# A nanobody against an acyl carrier protein from Candidatus Omnitrophota

The nanobody covers a largely acidic face of an acyl carrier protein from an unclassified Candidatus Omnitrophota organism. Helices and neighbouring loops form this surface, with lysines and small hydrophobic patches among the carboxylates. All structures and binding outcomes described here are computed rather than measured.

Target sequence: MAVEQKVKEVLKKVLDIKESEIVPGAKLDESLGIDSTEMVEISVAIKKELGIPLKDNELKKSHSFNEIVAIIASKKPTGSSSHGLGCGCGH

Starting nanobody: QVQLQESGGGLVQAGGSLRLSCAASGRTFDIITMGWFRQAPGKEREFVAAVNWRDGTLYNADSVKGRFTISRDNAKNTVSLQMNSLKPEDTAVYYCAARVRDLVTGRRYLYWGQGTQVTVSS

Backbone model:
Amino acid sequence: MAVEQKVKEVLKKVLDIKESEIVPGAKLDESLGIDSTEMVEISVAIKKELGIPLKDNELKKSHSFNEIVAIIASKKPTGSSSHGLGCGCGH
Amino acid sequence: QVQLQESGGGLVQAGGSLRLSCAASGRTFDIITMGWFRQAPGKEREFVAAVNWRDGTLYNADSVKGRFTISRDNAKNTVSLQMNSLKPEDTAVYYCAARVRDLVTGRRYLYWGQGTQVTVSS
Repeated sequence: MAVEQKVKEVLKKVLDIKESEIVPGAKLDESLGIDSTEMVEISVAIKKELGIPLKDNELKKSHSFNEIVAIIASKKPTGSSSHGLGCGCGH
Repeated sequence: QVQLQESGGGLVQAGGSLRLSCAASGRTFDIITMGWFRQAPGKEREFVAAVNWRDGTLYNADSVKGRFTISRDNAKNTVSLQMNSLKPEDTAVYYCAARVRDLVTGRRYLYWGQGTQVTVSS
């Protein structure tokens, strides 16, 4: 399951919301009315469900869904080179 | 309106165990998540553990993983926190928290218990 879809599933179950309530570019606190407590719960759930390291305060309620996905994508030990900078010399 | 009642705190020696309970009461709500936060003197409130009511998934802070076990009793809208291998740094006021959906308004609300003191002596 892609990072984006996993983050959606966590938000849906932790907040008890429908996917349609997620506005990808809007800040979570403004669009979903979440508080810092819920953001902590979301962060812990993401860490568990995705198996990734997250630092304290790395995800904030002032982030949007898109920003959260980007932060998480930067942390996963992905098989990809950084964003289009892959070396073409090996294949 | 929802009320949360905590119990089970107290004084215990390091290495010991305590069990906290929290019961949610009120009318016309469904629990979304329920769990525990704690606050030590001079520190910010921090997450300890929670249960998602939809699928029963359990979440724990790294600092308590393997030592604390959260569980629920659906018949009583109750969550319990079994705290084993307690350390002095676990000393804090433990707060029950519940995120609920109000079935009348459809809105989500966060409720807190009054807090229960846990003191771990060395």

Numbering is sequential along each chain, and all mutations are in the nanobody. Initially, its CDR3 arginines face the target's D16, D35 and E38, its CDR2 reaches from target K13 to E49, and its framework aromatics cover target T37, V40 and V44. Each trial modifies the current lead, the best design so far, and is compared with it.

## I32L+N52D+L58F

The I32L+N52D+L58F variant probably binds the target far worse. In CDR1, L32 rests against target D16 as isoleucine did. In CDR2, F58 gains a backbone hydrogen bond to target K48, while D52 loses the asparagine's bond to the backbone of target K13. Aspartate lacks an amide donor, which may matter, but the mutations cannot be separated. The starting design remains the current lead.

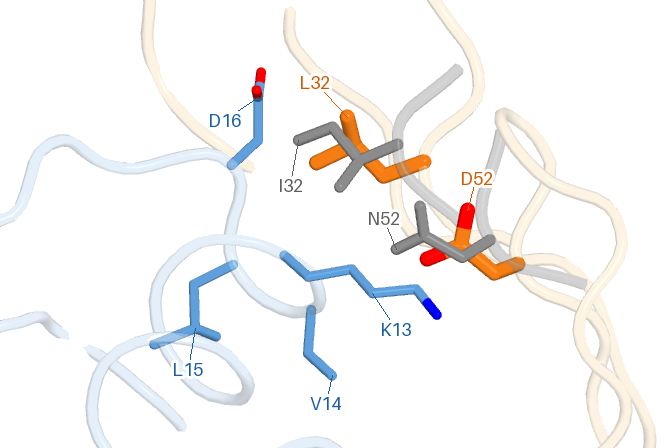
I32L and N52D near target K13 and D16, with old side chains in gray, new ones in orange and target residues in blue. The close-ups each come from a single predicted structure, whose polar contacts are dashed; the text follows the consensus of the predictions, so the two can differ.

## T33S+L58T+Y59R

T33S+L58T+Y59R is expected to raise affinity for the target. In CDR2, Y59 lay along target V44, A45 and K48 and hydrogen-bonded to E49; R59 instead forms a salt bridge with target E41. S33 in CDR1 gives up the threonine's hydrogen bond to that glutamate, and T58 gains a backbone bond to target K48. Added positive charge plausibly suits this acidic face, although no mutation is isolated. All three are carried forward.

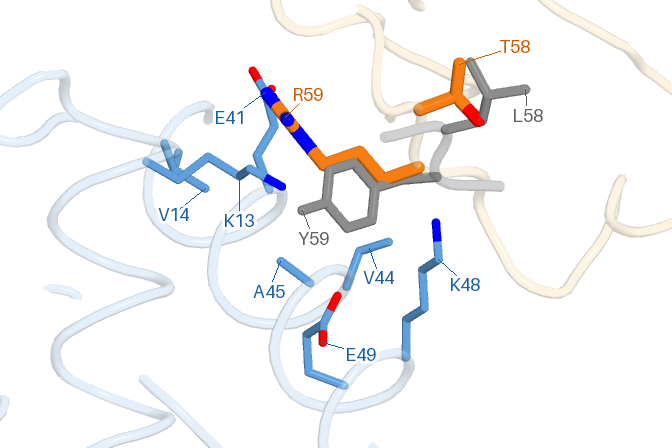
Y59R and L58T with target E41, V44, A45, K48 and E49.

## R54S+D55R+R99P

Versus the current lead, R54S+D55R+R99P is predicted to bind far worse. No reliable complex emerges. Previously, R54 and D55 in CDR2 paired with target D16 and K13, and R99 in CDR3 with target D35, E38 and E41. The mutations remove or reverse each charge, and proline also constrains the loop, so the cause is ambiguous.

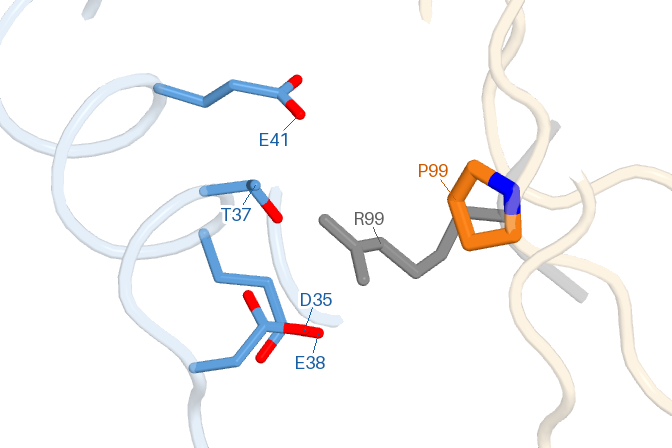
R99P laid onto the current lead's pose, near target D35, T37, E38 and E41.

## R108I

R108I makes predicted binding much weaker, leaving no dependable docking position. In CDR3, R108 lies against target L15, hydrogen-bonds to the backbone of target L32 and pairs with target E38. Isoleucine is hydrophobic but shorter and uncharged, and presumably cannot replace those polar interactions.

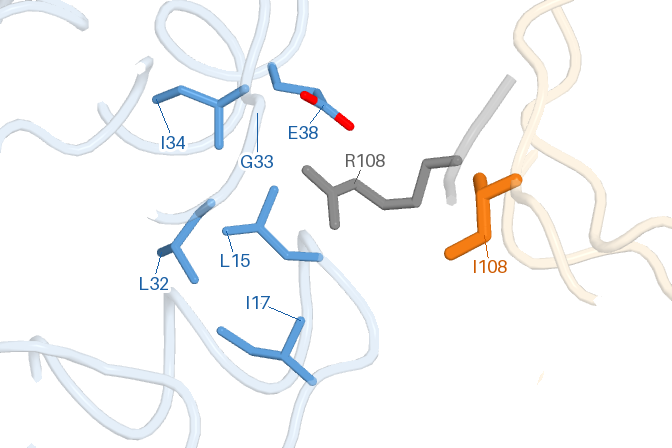
R108I laid onto the current lead's pose, near target L15, L32 and E38.

## A50L

The A50L variant probably binds much worse. Alanine in CDR2 only grazes target E41, whereas leucine presses against it. The nanobody's R59 loses its salt bridge to E41 and pairs with target E49, close to the like charge of target K13. The added bulk appears to displace a useful charge pair.

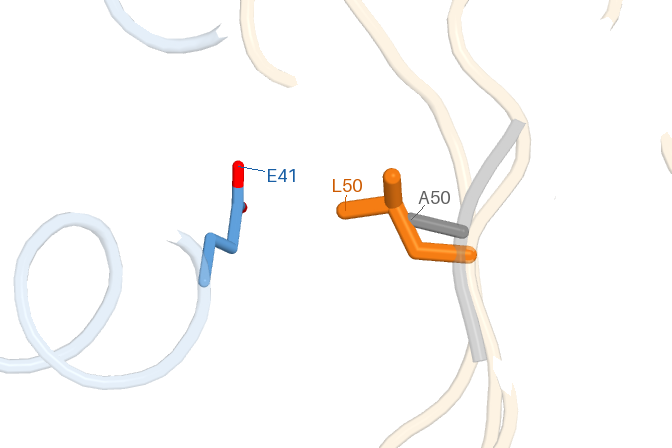
A50L beside target E41.

## R59K

R59K is expected to leave affinity about intact. Lysine keeps the salt bridge to target E41 and also touches target V44 and A45, suggesting that either long, positive side chain serves here. The current lead retains arginine.

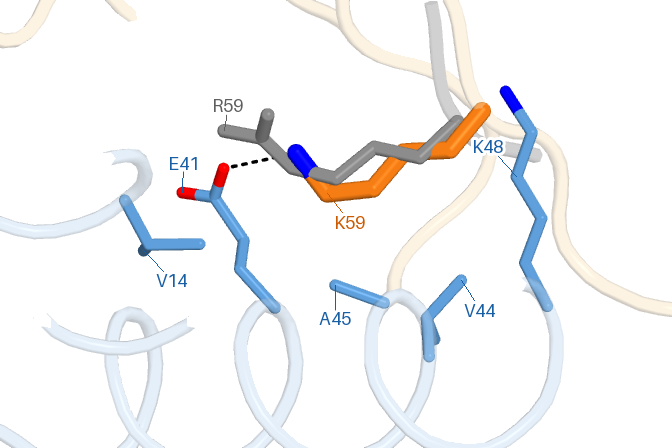
R59K with target E41, V44 and A45.

## R101M

Against the current lead, R101M is modelled to bind far worse. In CDR3, arginine hydrogen-bonds to the backbone of target D16 and pairs with target E21; methionine merely brushes D16. Similar length without charge or hydrogen-bond donors seems insufficient beside this acidic loop.

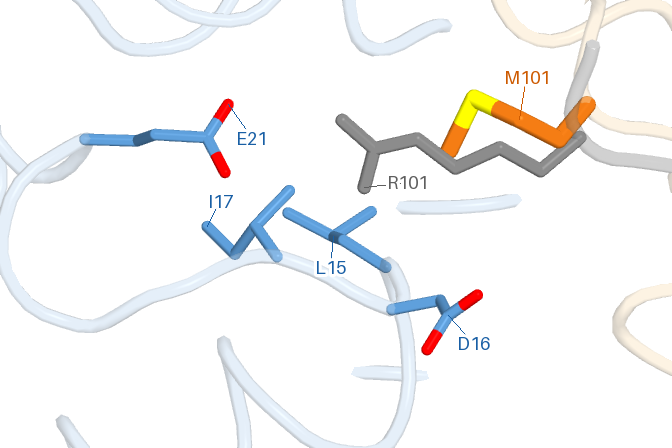
R101M near target D16 and E21.

## R54K+R59T+L110K

R54K+R59T+L110K makes computed binding much weaker. K54 preserves the salt bridge to target D16, but T59 touches target V44 and loses the pairing with E41. In CDR3, K110 replaces leucine's nonpolar contact with target T37 by a hydrogen bond and leans on target E38, while neighbouring R99 loses its bonds to target D35 and T37. Either disturbance could contribute.

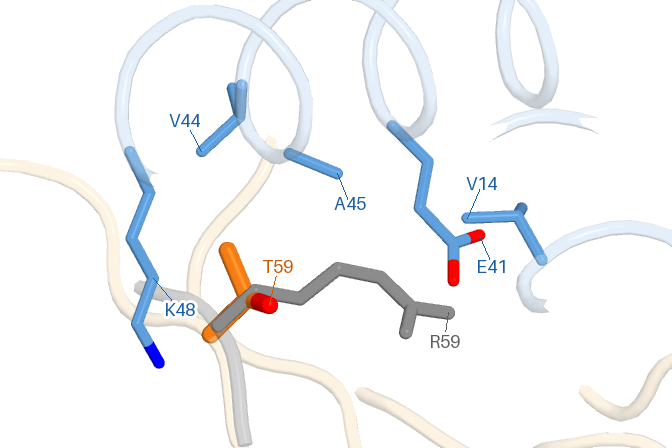
R59T with target E41, V44 and A45.

## T58D

The T58D variant probably binds about equally. Aspartate keeps the backbone hydrogen bond to target K48 and adds a salt bridge with it. Any benefit may be offset by contacts lost elsewhere, including the bond from the nanobody's N52 to target K13. Threonine stays.

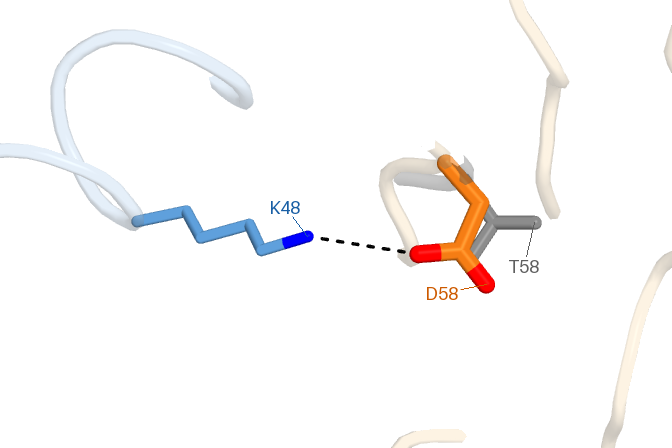
T58D beside target K48.

## R108Y

R108Y is expected to lower affinity sharply, and the complex cannot be modelled with confidence. Tyrosine can donate a hydrogen bond, but its rigid, neutral ring seems a poor substitute for an arginine reaching both target E38 and the backbone of target L32.

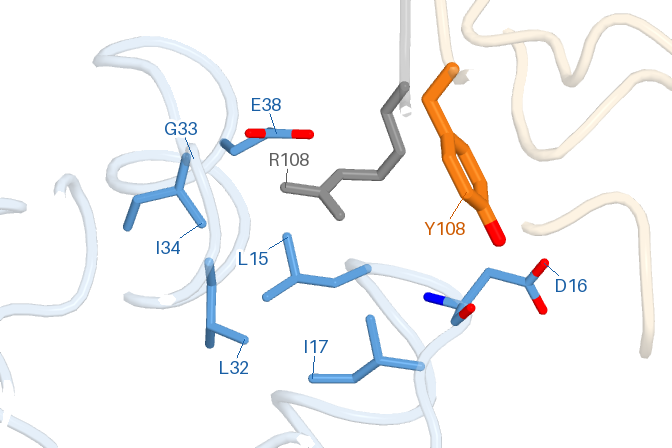
R108Y laid onto the current lead's pose, near target L15, L32 and E38.

## R99T

Compared with the current lead, R99T is predicted to bind far worse, with no trustworthy pose. Threonine is short and neutral where arginine spanned target D35, E38 and E41 and hydrogen-bonded to target T37. This single mutation suggests that the acidic cluster needs a long, positive partner.

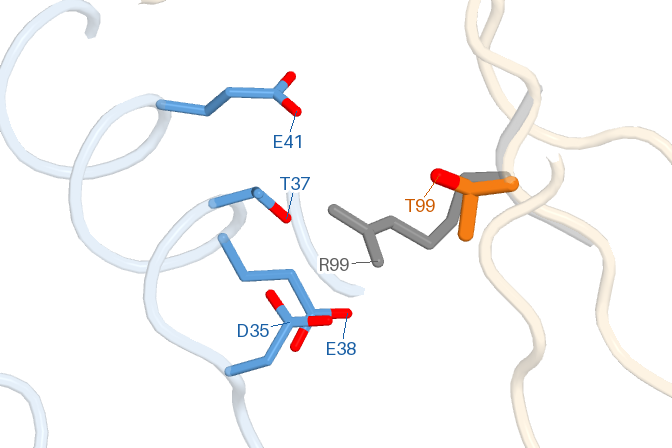
R99T laid onto the current lead's pose, near target D35, T37, E38 and E41.

## N52E+R54Q+T58E

N52E+R54Q+T58E makes predicted binding much weaker. E52 touches target K13 without bonding to its backbone, Q54 loses the salt bridge to target D16, and E58 keeps the backbone bond to target K48. Every mutation shifts CDR2 toward negative charge, which may collectively disfavor an acidic partner.

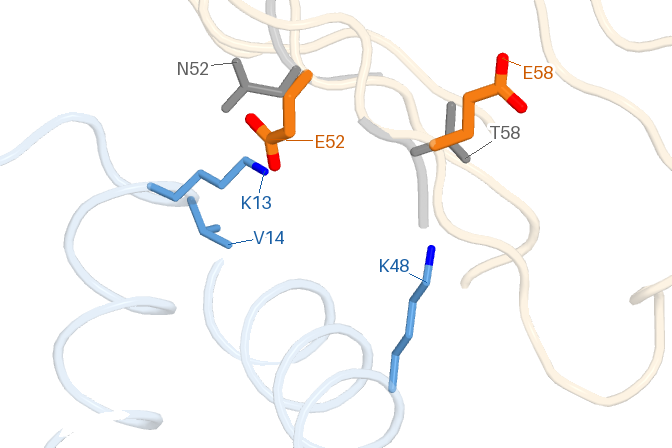
N52E and T58E near target K13, V14 and K48.

## D55G+R59Y+R101M

The D55G+R59Y+R101M variant probably binds far worse, and its placement is uncertain. The mutations remove the charges that paired with target K13, E41 and E21, respectively. R101M was already strongly unfavorable alone, so little can be inferred about the others.

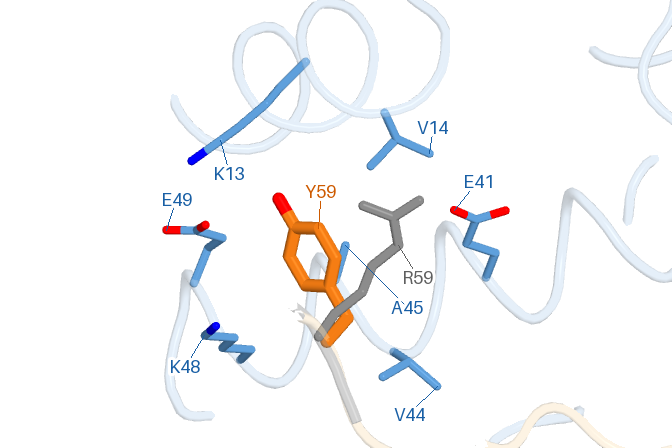
R59Y with target K13, E41, V44 and E49.

## R108K

R108K is expected to lower affinity, though less than isoleucine or tyrosine at this position. Lysine retains the salt bridge to target E38, but hydrogen-bonds to the backbone of target L15 instead of L32 and loses the close packing against L15. Charge appears to preserve the pose, while arginine's broader guanidinium group fits better.

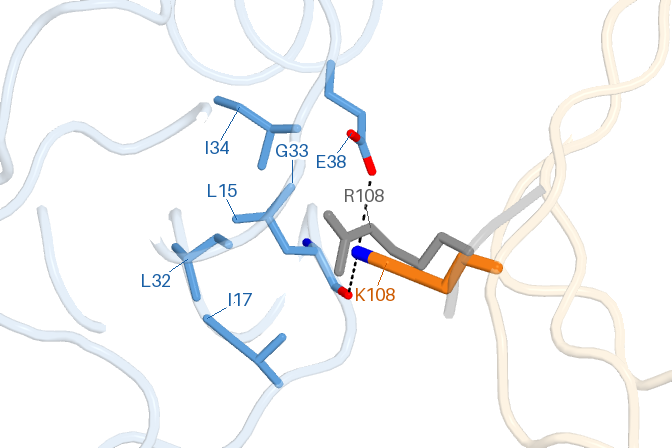
R108K with target L15, L32 and E38.

## R54K+D55V+R108Y

Versus the current lead, R54K+D55V+R108Y binds far worse in the prediction, which yields no convincing complex. K54 keeps a positive charge, but V55 removes the partner of target K13 and Y108 that of target E38. R108Y alone had the same result and could account for it.

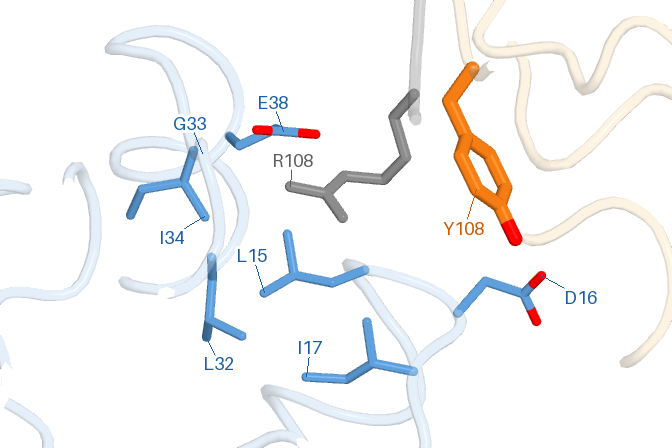
R108Y laid onto the current lead's pose, near target L15, D16, L32 and E38.

## T58A

T58A makes predicted binding essentially no different. The hydrogen bond to target K48 uses the nanobody's backbone and survives with alanine, which probably explains the tolerance. The current lead is unchanged.

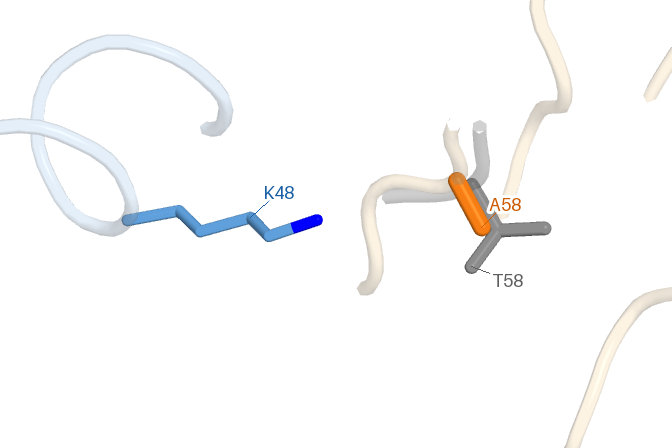
T58A beside target K48.

## R108W

The R108W variant probably binds much worse, with no well-defined pose. Tryptophan offers a large surface for target L15 but no charge for target E38. As with isoleucine and tyrosine, hydrophobic bulk apparently cannot compensate.

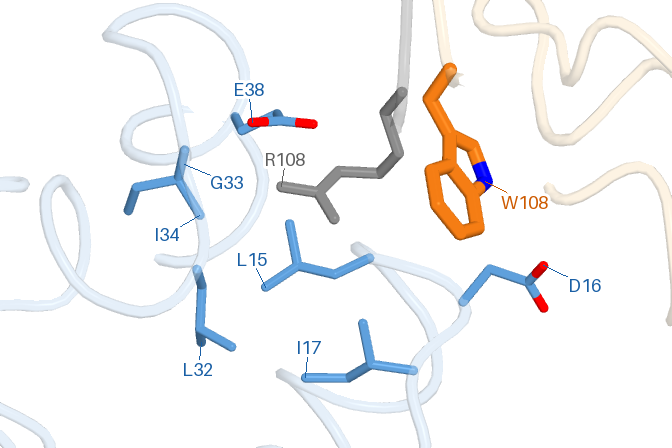
R108W laid onto the current lead's pose, near target L15, I34 and E38.

## A50H

A50H is expected to lower affinity greatly, and no reliable binding mode is found. Histidine places a ring where alanine only skimmed target E41. Since polar histidine and nonpolar leucine both fare poorly, limited space is the likeliest explanation.

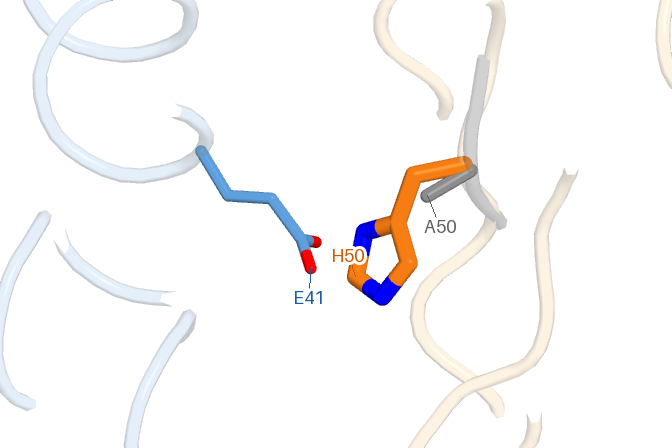
A50H laid onto the current lead's pose, beside target E41.

## T57Y

Relative to the current lead, T57Y is predicted to bind better. Threonine in CDR2 scarcely reached target K13; tyrosine lies against target K13, A45 and E49 and hydrogen-bonds to E49. The ring seems to fill unused space, outweighing losses that include the salt bridges from D55 to target K13 and from R99 to target E41. T57Y is carried forward.

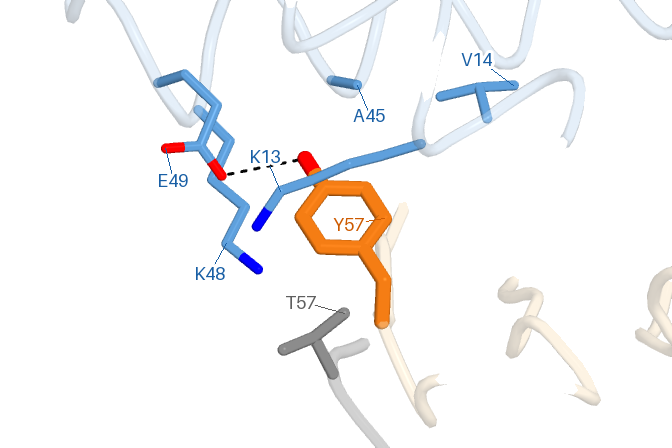
T57Y with target K13, A45 and E49.

## The resulting design

The best design overall is T33S+T57Y+L58T+Y59R. It has a confidently modelled interface and is predicted to bind far better than the starting nanobody.

Final sequence: QVQLQESGGGLVQAGGSLRLSCAASGRTFDIISMGWFRQAPGKEREFVAAVNWRDGYTRNADSVKGRFTISRDNAKNTVSLQMNSLKPEDTAVYYCAARVRDLVTGRRYLYWGQGTQVTVSS

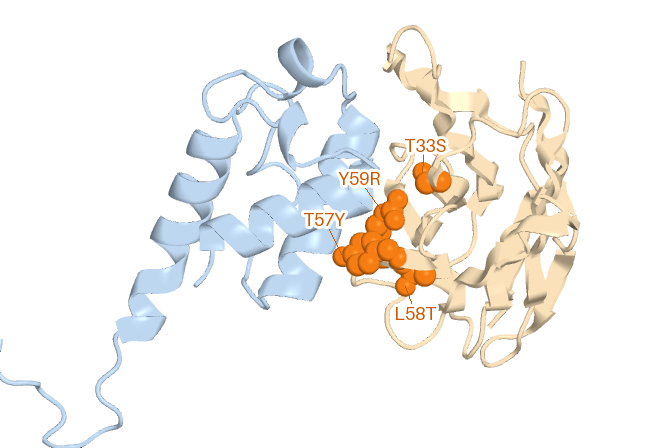
The final complex, with the target in pale blue, the nanobody in pale orange and side chains that differ from the start as orange spheres.

## What this target wants from a binder

The predictions favor arginines in CDR3: R99 against target D35 and E38, R101 near target D16 and E21, and R108 between target L15 and E38. Neutral replacements at these positions are strongly disfavored, and even lysine falls short at 108.

In CDR2, they favor tyrosine at 57, reaching target K13, A45 and E49, and either arginine or lysine at 59, facing target E41. Position 58 bonds through its backbone and accepts threonine, alanine or aspartate. The nanobody's N52 and R54 contact target K13 and D16, but were changed only in combinations, so their individual value is uncertain. Its framework residues F37, F47 and D62, never varied, contact the target helix from T37 to K47.

The changes to avoid, according to the models, are removing positive charge from CDR3, enlarging the alanine at 50 and making several acidifying changes in CDR2 at once.